Scientist: The target is 4-oxalocrotonate tautomerase from Bacillaceae, and the binder is a nanobody.
Target sequence: MPLVKVYLKNRIGIDKQSIAINLRNIMQKVLHVPLQDGPVMFLEIEESNWFMPEGWDEEFVFVEVLMFPGRKKETKETLIVEFTAAISQSLNISKNSIITTLHEPHLDNWGIRGGKQASSVGINFDLEV
Starting nanobody sequence: QVQLQESGGGLVQAGGSLRLSCAASGNTISTYLMGWYRQAPGKERELVASINSNGGTYYADSVKGRFTISRDNAKNTVYLQMNSLKPEDTAVYYCAALDARGWGGVILLPDDVQYWGQGTQVTVSS

Modelled complex:
Amino acid sequence: MPLVKVYLKNRIGIDKQSIAINLRNIMQKVLHVPLQDGPVMFLEIEESNWFMPEGWDEEFVFVEVLMFPGRKKETKETLIVEFTAAISQSLNISKNSIITTLHEPHLDNWGIRGGKQASSVGINFDLEV
Amino acid sequence: QVQLQESGGGLVQAGGSLRLSCAASGNTISTYLMGWYRQAPGKERELVASINSNGGTYYADSVKGRFTISRDNAKNTVYLQMNSLKPEDTAVYYCAALDARGWGGVILLPDDVQYWGQGTQVTVSS
Repeated sequence: MPLVKVYLKNRIGIDKQSIAINLRNIMQKVLHVPLQDGPVMFLEIEESNWFMPEGWDEEFVFVEVLMFPGRKKETKETLIVEFTAAISQSLNISKNSIITTLHEPHLDNWGIRGGKQASSVGINFDLEV
Repeated sequence: QVQLQESGGGLVQAGGSLRLSCAASGNTISTYLMGWYRQAPGKERELVASINSNGGTYYADSVKGRFTISRDNAKNTVYLQMNSLKPEDTAVYYCAALDARGWGGVILLPDDVQYWGQGTQVTVSS
């Protein structure tokens, strides 16, 4: 069950719904999660809170993914490549302006199903991708 | 709003087979984590088998290899095929359901169960 946070400067004209659909489709293909799993949340930062180093432009995007551990290195590489390509194409920005991080908290550290640890609900069988 | 009705229980000789059915009404269960519990006299209810919306399954060690859970979403029904039955399998069998969303997992914990069936008696004679 991945959770995706997309941080970007607040600006007009972004088709966030189309981007979210694309990212969920990538997660289904690459992570073998059911379609419509994986919330995508946009965190739009006001210009007064947006401070980029010189040479970084206002088109910078940071993607934070929280996911269950256990996927292969190659699967995670593919996820990063495809997220970067999809965001670059959708926003018409350089791939060099996109940073994606993958976070894999231990199953004991996921609270799901109304407050159960993910380790108690039998997740491991689904993570062999 | 989901009602669960079990059927297919009865008396069977050791080594025999039964197929339990759990028909759901009031809502579709295609996205639900479905399971079978059983309760023998004087014992606590135990999870026997479960199946999630993606087809992932769990079996208790005591039934693994003998019981098979399956679902038919078109009929809104879950089945438990019970083969090589033993006297120790004698219990009331309960269908259980949880709308687990897309969060995964195959373990249907008793505190999570949203809907219980009324139960069907299975008796295995020696």
Residues are numbered straight along each chain, not by an antibody scheme. Every structure and every verdict on binding here is computed, and no experiment stands behind any of them. Before I put N54M, G56I and L109T on the order sheet together, tell me: do they hurt binding to the target?

Colleague: Yes, predicted binding suffers, so the starting design remains the best design so far. In that design, the binder's N54, in CDR2, rests against the target's P34, and L109, in CDR3, lies against the target's K116. G56, also in CDR2, has no steady contact. With all three replacements, the model gives no trustworthy placement for the binder. One possible reason is that threonine offers K116 less greasy surface than leucine does, but the round can't separate the three.

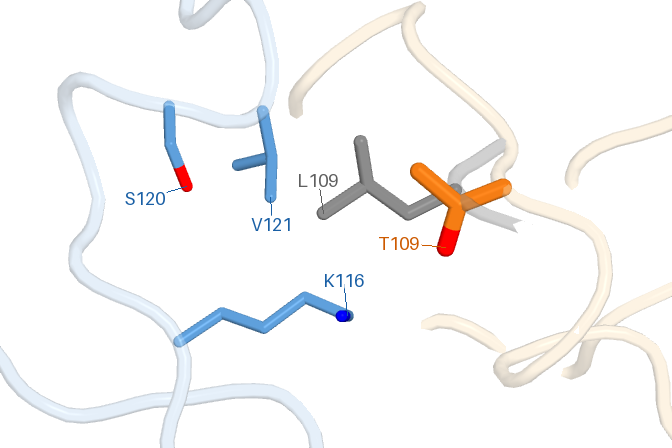
Close-up of L109T, with the old side chain in gray, the new one in orange and the target's K116, S120 and V121 in blue. In every panel, a dashed line is a polar contact in that particular model; the text follows the consensus of the predictions, so the two can differ.

Scientist: Would L33V disrupt binding to the target?

Colleague: Yes, the prediction is that binding is disrupted, and L33 stays. This CDR1 residue only grazes the target's R113, and the variant has no dependable modelled pose to compare. Valine is a little smaller and just as greasy, so the contacts don't really explain the loss.

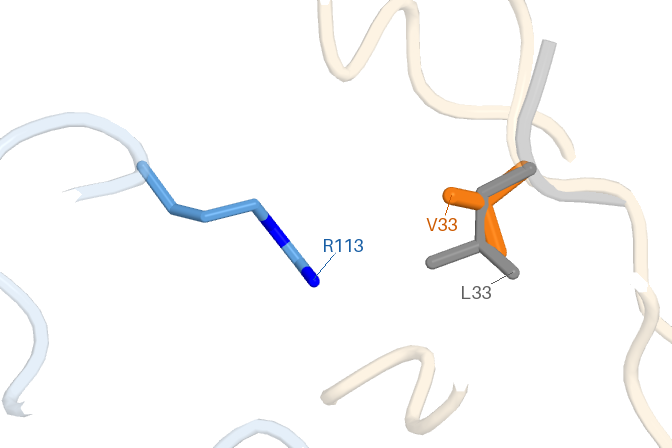
Close-up of L33V beside the target's R113.

Scientist: Do N52L, G102K, V106I and I107N, made together, weaken the interaction between the binder and the target?

Colleague: Yes, the modelled interaction weakens, and none of the four is kept. N52, in CDR2, has no steady contact, and G102, in CDR3, just brushes the target's D37. The other two CDR3 positions do more. V106 pairs backbone to backbone with the target's V121 and sits against G122. I107 does the same with V121, packs against it too, and uses its backbone to hydrogen-bond R113. None of this can be traced reliably in the variant. Asparagine puts a polar group where isoleucine met V121, which may contribute, though four replacements at once leave the cause open.

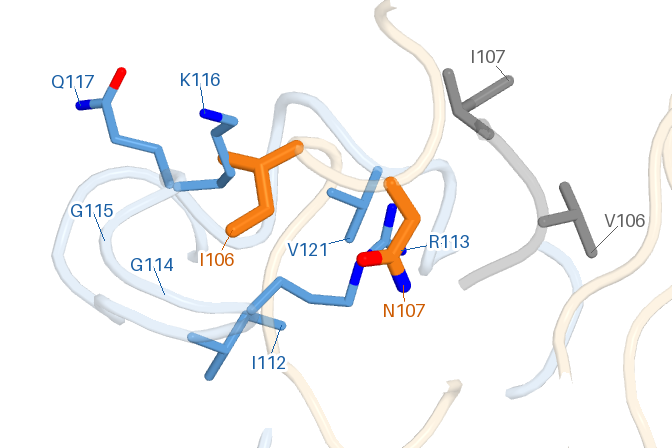
Close-up of V106I and I107N, with the variant laid onto the earlier design's pose, near the target's R113, K116 and V121.

Scientist: Is the L98Y variant a poorer binder of the target than the best design so far?

Colleague: No, it is predicted to be a better binder, and Y98 is carried forward. L98, in CDR3, hardly meets the target's R113, whereas Y98 lies firmly against it. My inference is that the broad aromatic ring suits arginine's flat, positively charged end. The model also shows the binder's D111 gaining a salt bridge with the target's K116. As this is a single replacement, the gain belongs to it.

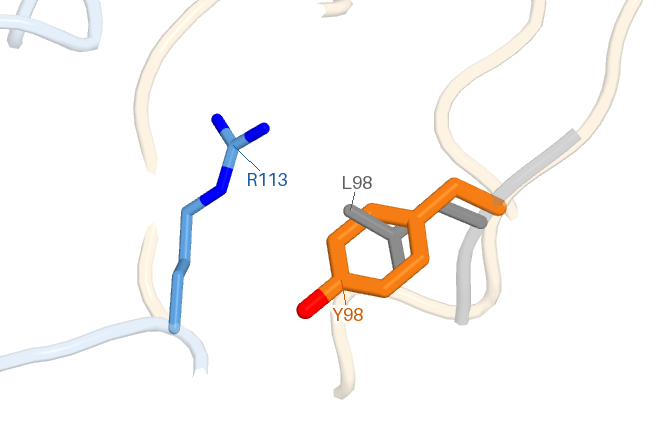
Close-up of L98Y beside the target's R113.

Scientist: Does L109D improve binding to the target?

Colleague: No, it makes predicted binding worse, so L109 stays. Going by charge alone, an acid facing the target's K116 sounds attractive. But L109 meets that lysine through greasy packing, and the aspartate variant settles into no reliable pose. It seems that the greasy surface matters more here than an extra negative charge, and this time no other replacement clouds the picture.

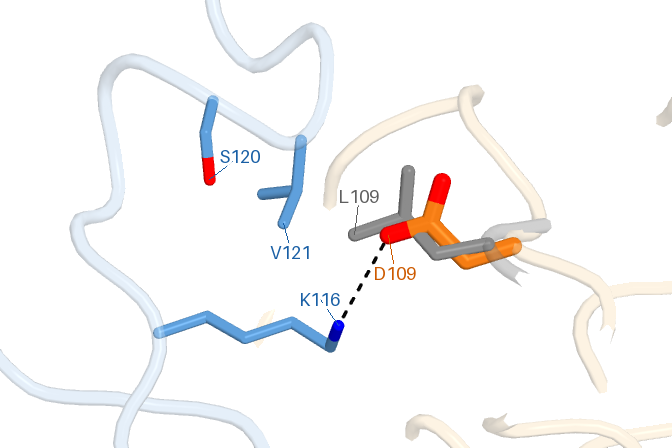
Close-up of L109D near the target's K116, S120 and V121.

Scientist: I was wondering whether you might tell me if changing G105R, I107L and L109Q together makes this a weaker binder of the target.

Colleague: Yes, a much weaker binder by prediction, and all three are dropped. These are neighbours in CDR3. G105 skims the target's V121, G122 and I123. I107 holds R113 and V121 through its backbone while packing on V121 and G122, and L109 covers K116. The variant's interface can't be modelled with confidence. Arginine brings bulk and positive charge to a spot where glycine passes close to the target, which may be part of the trouble. The round doesn't isolate it from the other two.

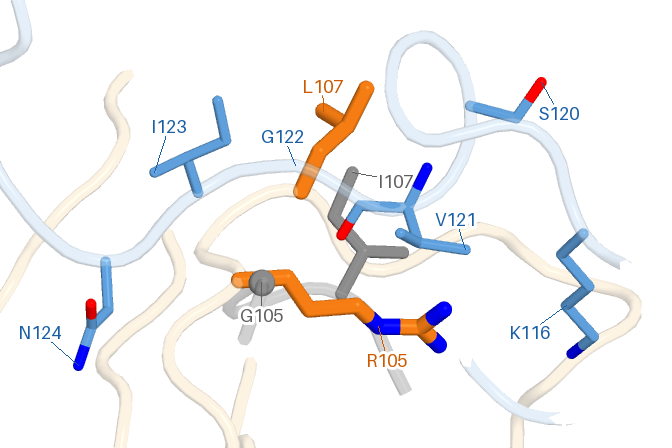
Close-up of G105R and I107L near the target's V121, G122 and I123.

Scientist: Before I put N54T with D112E on the order sheet, tell me: does the pair hurt binding to the target?

Colleague: No, the pair is predicted to help, and T54 and E112 join the best design so far. In CDR2, T54 rests on the target's P34 just as N54 did. In CDR3, D112 had salt bridges with both R113 and K116 of the target. E112 keeps the one with R113 and still packs on K116, but loses the second salt bridge. Meanwhile the binder's W103 gains packing on R113. That extra contact may help, but the contact list doesn't settle why the pair wins or which half deserves the credit.

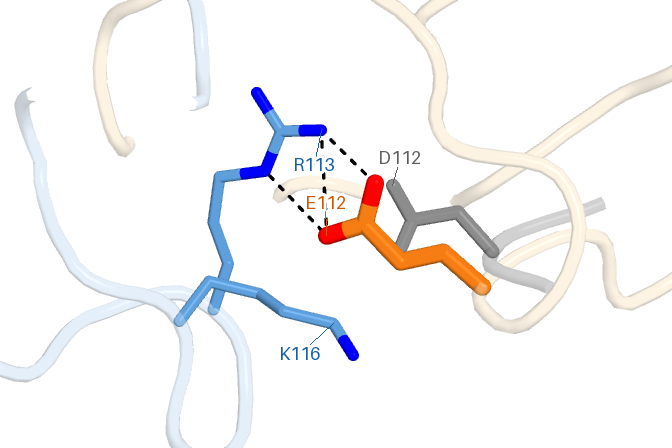
Close-up of D112E near the target's R113 and K116.

Scientist: Would T28S, L33V, G102D and G104E together disrupt binding to the target?

Colleague: No, they enhance it in the predictions, and all four are kept. The whole pose shifts. In CDR1, S28 makes no steady contact, as T28 made none, and V33 only grazes R113, as L33 did. The real changes are in CDR3. D102, where glycine had hardly touched the target, now forms a salt bridge with R113 and packs on it and I112. G104 had offered only a backbone hydrogen bond to R113. E104 uses its side chain to hydrogen-bond the backbone of the target's M1, packs on F68 and I123, and pairs backbone to backbone with N124.

W103 moves too. It leaves M1, I112 and R113 for V33 and P34, and hydrogen-bonds D37. One drawback is that E104 sits near D37, which carries the same charge. The likeliest help is the new acid opposite R113, though four replacements share the result.

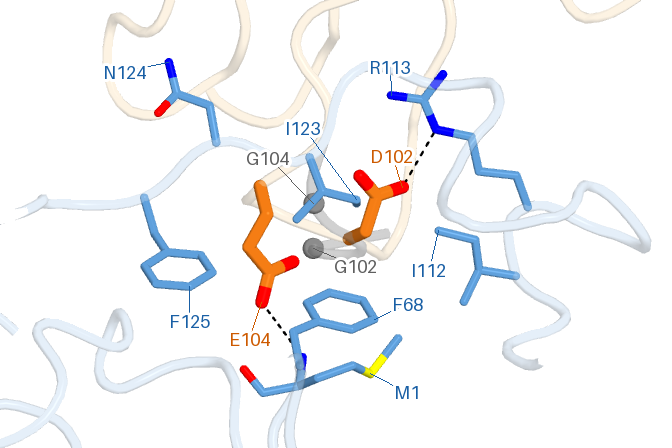
Close-up of G102D and G104E near the target's M1, F68, R113 and N124.

Scientist: Do Y98L, D99E and P110L weaken the interaction between the binder and the target?

Colleague: No, the interaction is predicted to tighten, and all three are carried forward. All are in CDR3. Position 98 returns to leucine, which in this new pose packs on the target's R113 just as the tyrosine did, so an aromatic ring isn't essential there. Positions 99 and 110 have no steady contact before or after. Elsewhere, E112 gains packing on K116 while L109 loses packing on V121. Those small trades don't explain the improvement.

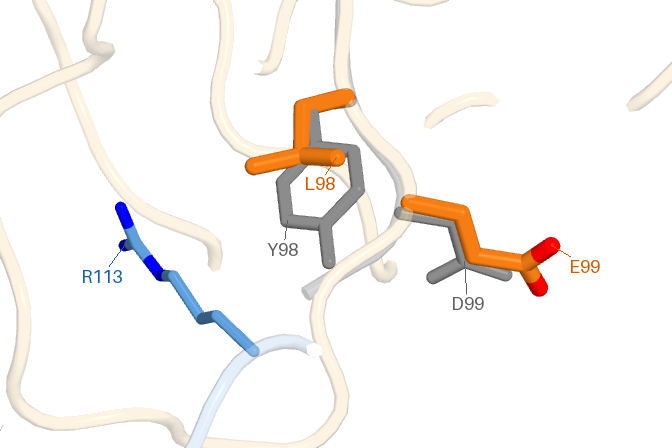
Close-up of Y98L and D99E near the target's R113.

Scientist: Is the variant with I107K, D111S and E112G a poorer binder of the target than the best design so far?

Colleague: Yes, a far poorer one by prediction, and none of it is kept. All three sit in CDR3. I107 holds R113 and V121 through its backbone and packs on V121 and G122. D111 has a salt bridge with K116, and E112 has one with R113. The variant has no pose worth trusting. It removes two negative charges that face the target's positive residues and adds a positive one, which probably works against it. How much each replacement costs isn't resolved.

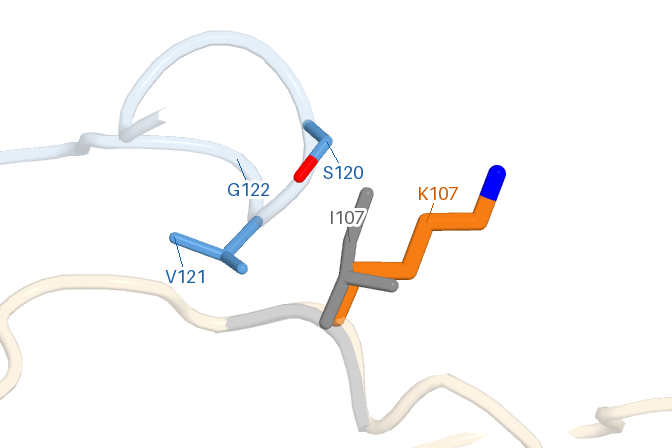
Close-up of I107K, with the variant laid onto the earlier design's pose, near the target's S120, V121 and G122.

Scientist: Do T54N, D102F, E104G and E112D improve binding to the target?

Colleague: No, together they make predicted binding far worse, and the best design so far is unchanged. There are some gains: N54 hydrogen-bonds the target's Q36, D112 regains salt bridges with both R113 and K116, and the binder's A100 packs on R113. But F102 finds no steady contact where D102 had its salt bridge with R113. G104 gives only a backbone hydrogen bond to R113, losing E104's links to M1, F68, I123 and N124.

The pose shifts as well, and W103 leaves V33, P34 and D37 for M1 and P2. Losing the two acids' contacts at 102 and 104 is the likeliest cause, but the round doesn't prove it.

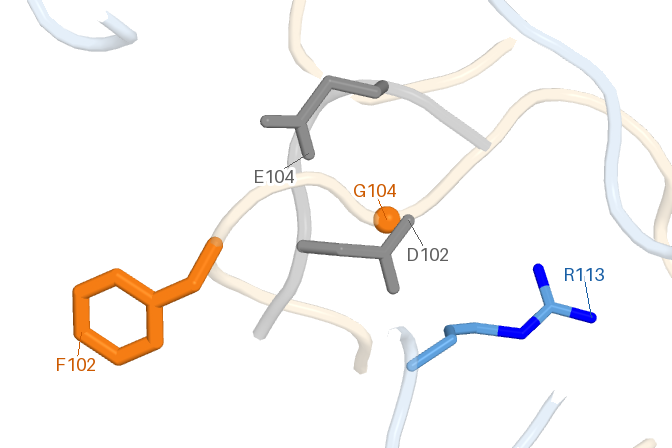
Close-up of D102F and E104G, with the old binder laid onto the new pose, near the target's R113.

Scientist: I was wondering whether you might tell me if A100Q, W103F, V106T and I107W together make this a weaker binder of the target.

Colleague: Yes, a far weaker one in the predictions, so all four are left out. In CDR3, A100 barely reaches R113, but W103 is central. It packs on the target's H32, V33, P34, D37 and F125, and hydrogen-bonds D37. V106 and I107 add their backbone bonds and packing around V121 and G122. The variant yields no reliable arrangement. Phenylalanine is aromatic too, but its side chain can't hydrogen-bond D37 as tryptophan's does, which may matter. The other three could also be to blame.

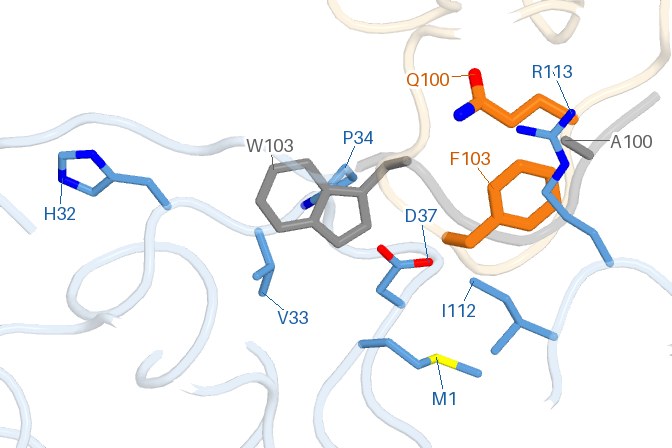
Close-up of A100Q and W103F near the target's V33, P34, D37 and R113.

Scientist: Before I put L108D on the order sheet, tell me: does it hurt binding to the target?

Colleague: Yes, and the predicted loss is large, so L108 stays. The size is surprising, because this CDR3 leucine only grazes the target's R113, and an acid near an arginine might look like a good idea. The variant has no dependable pose, and the contacts don't explain the drop. With just one replacement, though, the loss is clearly tied to this position.

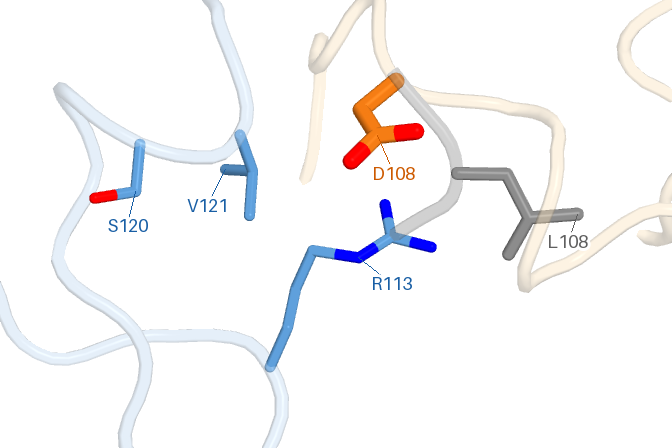
Close-up of L108D near the target's R113, S120 and V121.

Scientist: Would V33F, E104S and I107N together disrupt binding to the target?

Colleague: Yes, binding is predicted to be badly disrupted, and none of them is kept. In CDR1, F33 touches R113 as lightly as V33 did. In CDR3, N107 keeps its backbone bonds to R113 and V121 and its packing on V121, losing only G122. S104 changes more: it packs on F68 and makes a backbone hydrogen bond to R113, but gives up M1, I123 and N124. Nearby, L98 comes off R113, and D102 loses both its salt bridge there and its packing on I112. Serine is shorter than glutamate and uncharged, which probably accounts for part of this, though the three came together.

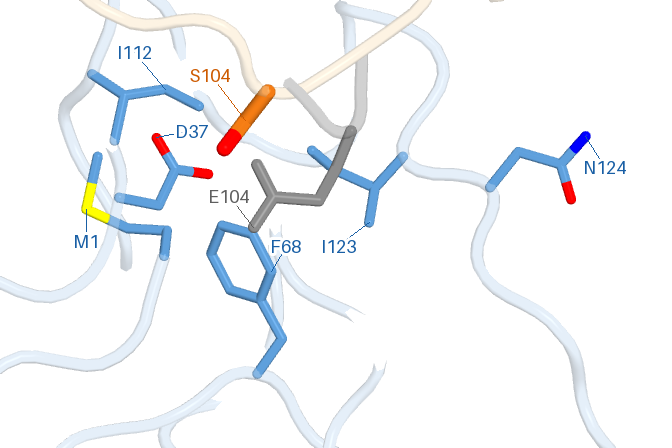
Close-up of E104S near the target's M1, F68, I123 and N124.

Scientist: Does V106L weaken the interaction between the binder and the target?

Colleague: Yes, the modelled interaction weakens, so V106 stays in CDR3. L106 keeps the backbone pairing with the target's V121 and G122, but its side chain packs on N124 instead of G122. Some neighbours even gain: W103 hydrogen-bonds the backbone of M1, E104 packs on F125 while coming off M1, and L109 packs on V121. The result is worse all the same. Perhaps the larger leucine fits this tight spot less well than valine.

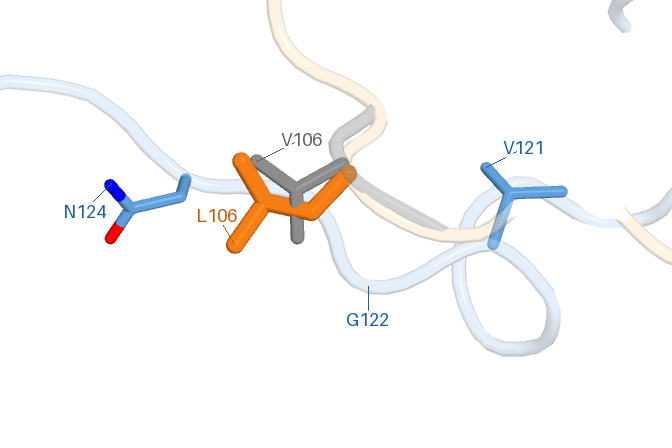
Close-up of V106L near the target's V121, G122 and N124.

Scientist: Is the variant with D102G, E104G, L109E and L110P a poorer binder of the target than the best design so far?

Colleague: Yes, by prediction a far poorer one, and the best design so far holds. The CDR3 glycines have no side chains to replace D102's salt bridge with R113 or E104's contacts with M1, F68 and I123. L109 gives up its greasy cover on K116 for an acid, while L110 had no steady contact to lose. No confident placement emerges for the variant. Losing the two acidic side chains is a plausible cause, but the round can't apportion the damage.

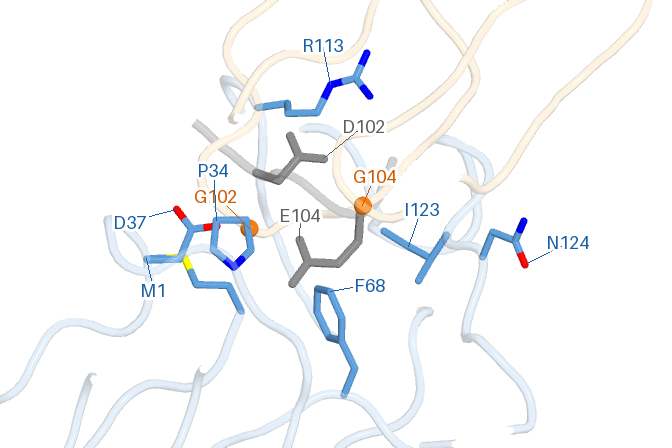
Close-up of D102G and E104G near the target's M1, F68, R113 and I123.

Scientist: Do D102N, W103M and E104P improve binding to the target?

Colleague: No, they make predicted binding worse, and all three are set aside. N102 merely brushes Q36 and D37, without the salt bridge to R113. M103 packs on M1 and R113, abandoning the site around V33, P34 and D37. P104 keeps packing on M1, F68 and I123 and makes a backbone hydrogen bond to R113, but loses the side-chain bond to M1 and the pairing with N124. T54 regains P34, which doesn't make up for it. Asparagine carries no charge to offer R113, a likely part of the loss in this trio.

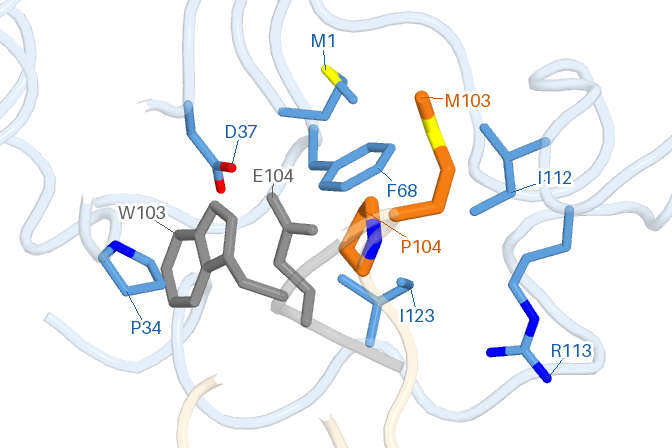
Close-up of W103M and E104P near the target's M1, P34, D37 and F68.

Scientist: So which design comes out on top, and what does this target want from a binder?

Colleague: The best overall is the design that took in Y98L, D99E and P110L. It is predicted to be far better than the starting nanobody, with moderate confidence in its modelled interface.
Final nanobody sequence: QVQLQESGGGLVQAGGSLRLSCAASGNSISTYVMGWYRQAPGKERELVASINSTGGTYYADSVKGRFTISRDNAKNTVYLQMNSLKPEDTAVYYCAALEARDWEGVILLLDEVQYWGQGTQVTVSS

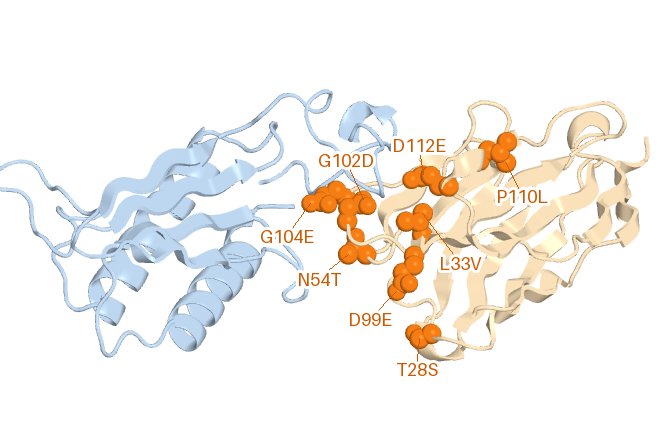
The whole final complex, with the target in pale blue, the binder in pale orange and the side chains that differ from the start as orange spheres.

Colleague: CDR3 carries nearly all of the interface. The predictions favor acids facing the target's R113 and K116: aspartate at 102 and 111, and glutamate at 112, where aspartate also forms salt bridges. Glutamate at 104 is favored for its hold on M1, F68 and I123, despite sitting near D37. At 103 they favor tryptophan, which packs around V33 and P34 and hydrogen-bonds D37. Phenylalanine and methionine there appeared only in losing groups, so their own cost is unknown.

Scientist: And the greasy positions?

Colleague: Keep valine at 106 and isoleucine at 107, where backbone pairing with V121 goes along with a snug fit. Leucine at 106 lost on its own, while the evidence at 107 comes only from groups. Keep leucine at 108 and 109, since aspartate alone hurt at both. Position 98 should pack on R113, and either leucine or tyrosine can do that. Position 33 is unsettled: valine lost alone but was part of a winning group.

Scientist: What should I avoid?

Colleague: Don't put acids at 108 or 109 just because positive residues are close by. Be wary of stripping the acids from 102, 104, 111 or 112, and of adding positive charge at 102, 105 or 107. Those last warnings rest on combined replacements, so treat them as what the predictions favor, not as settled rules.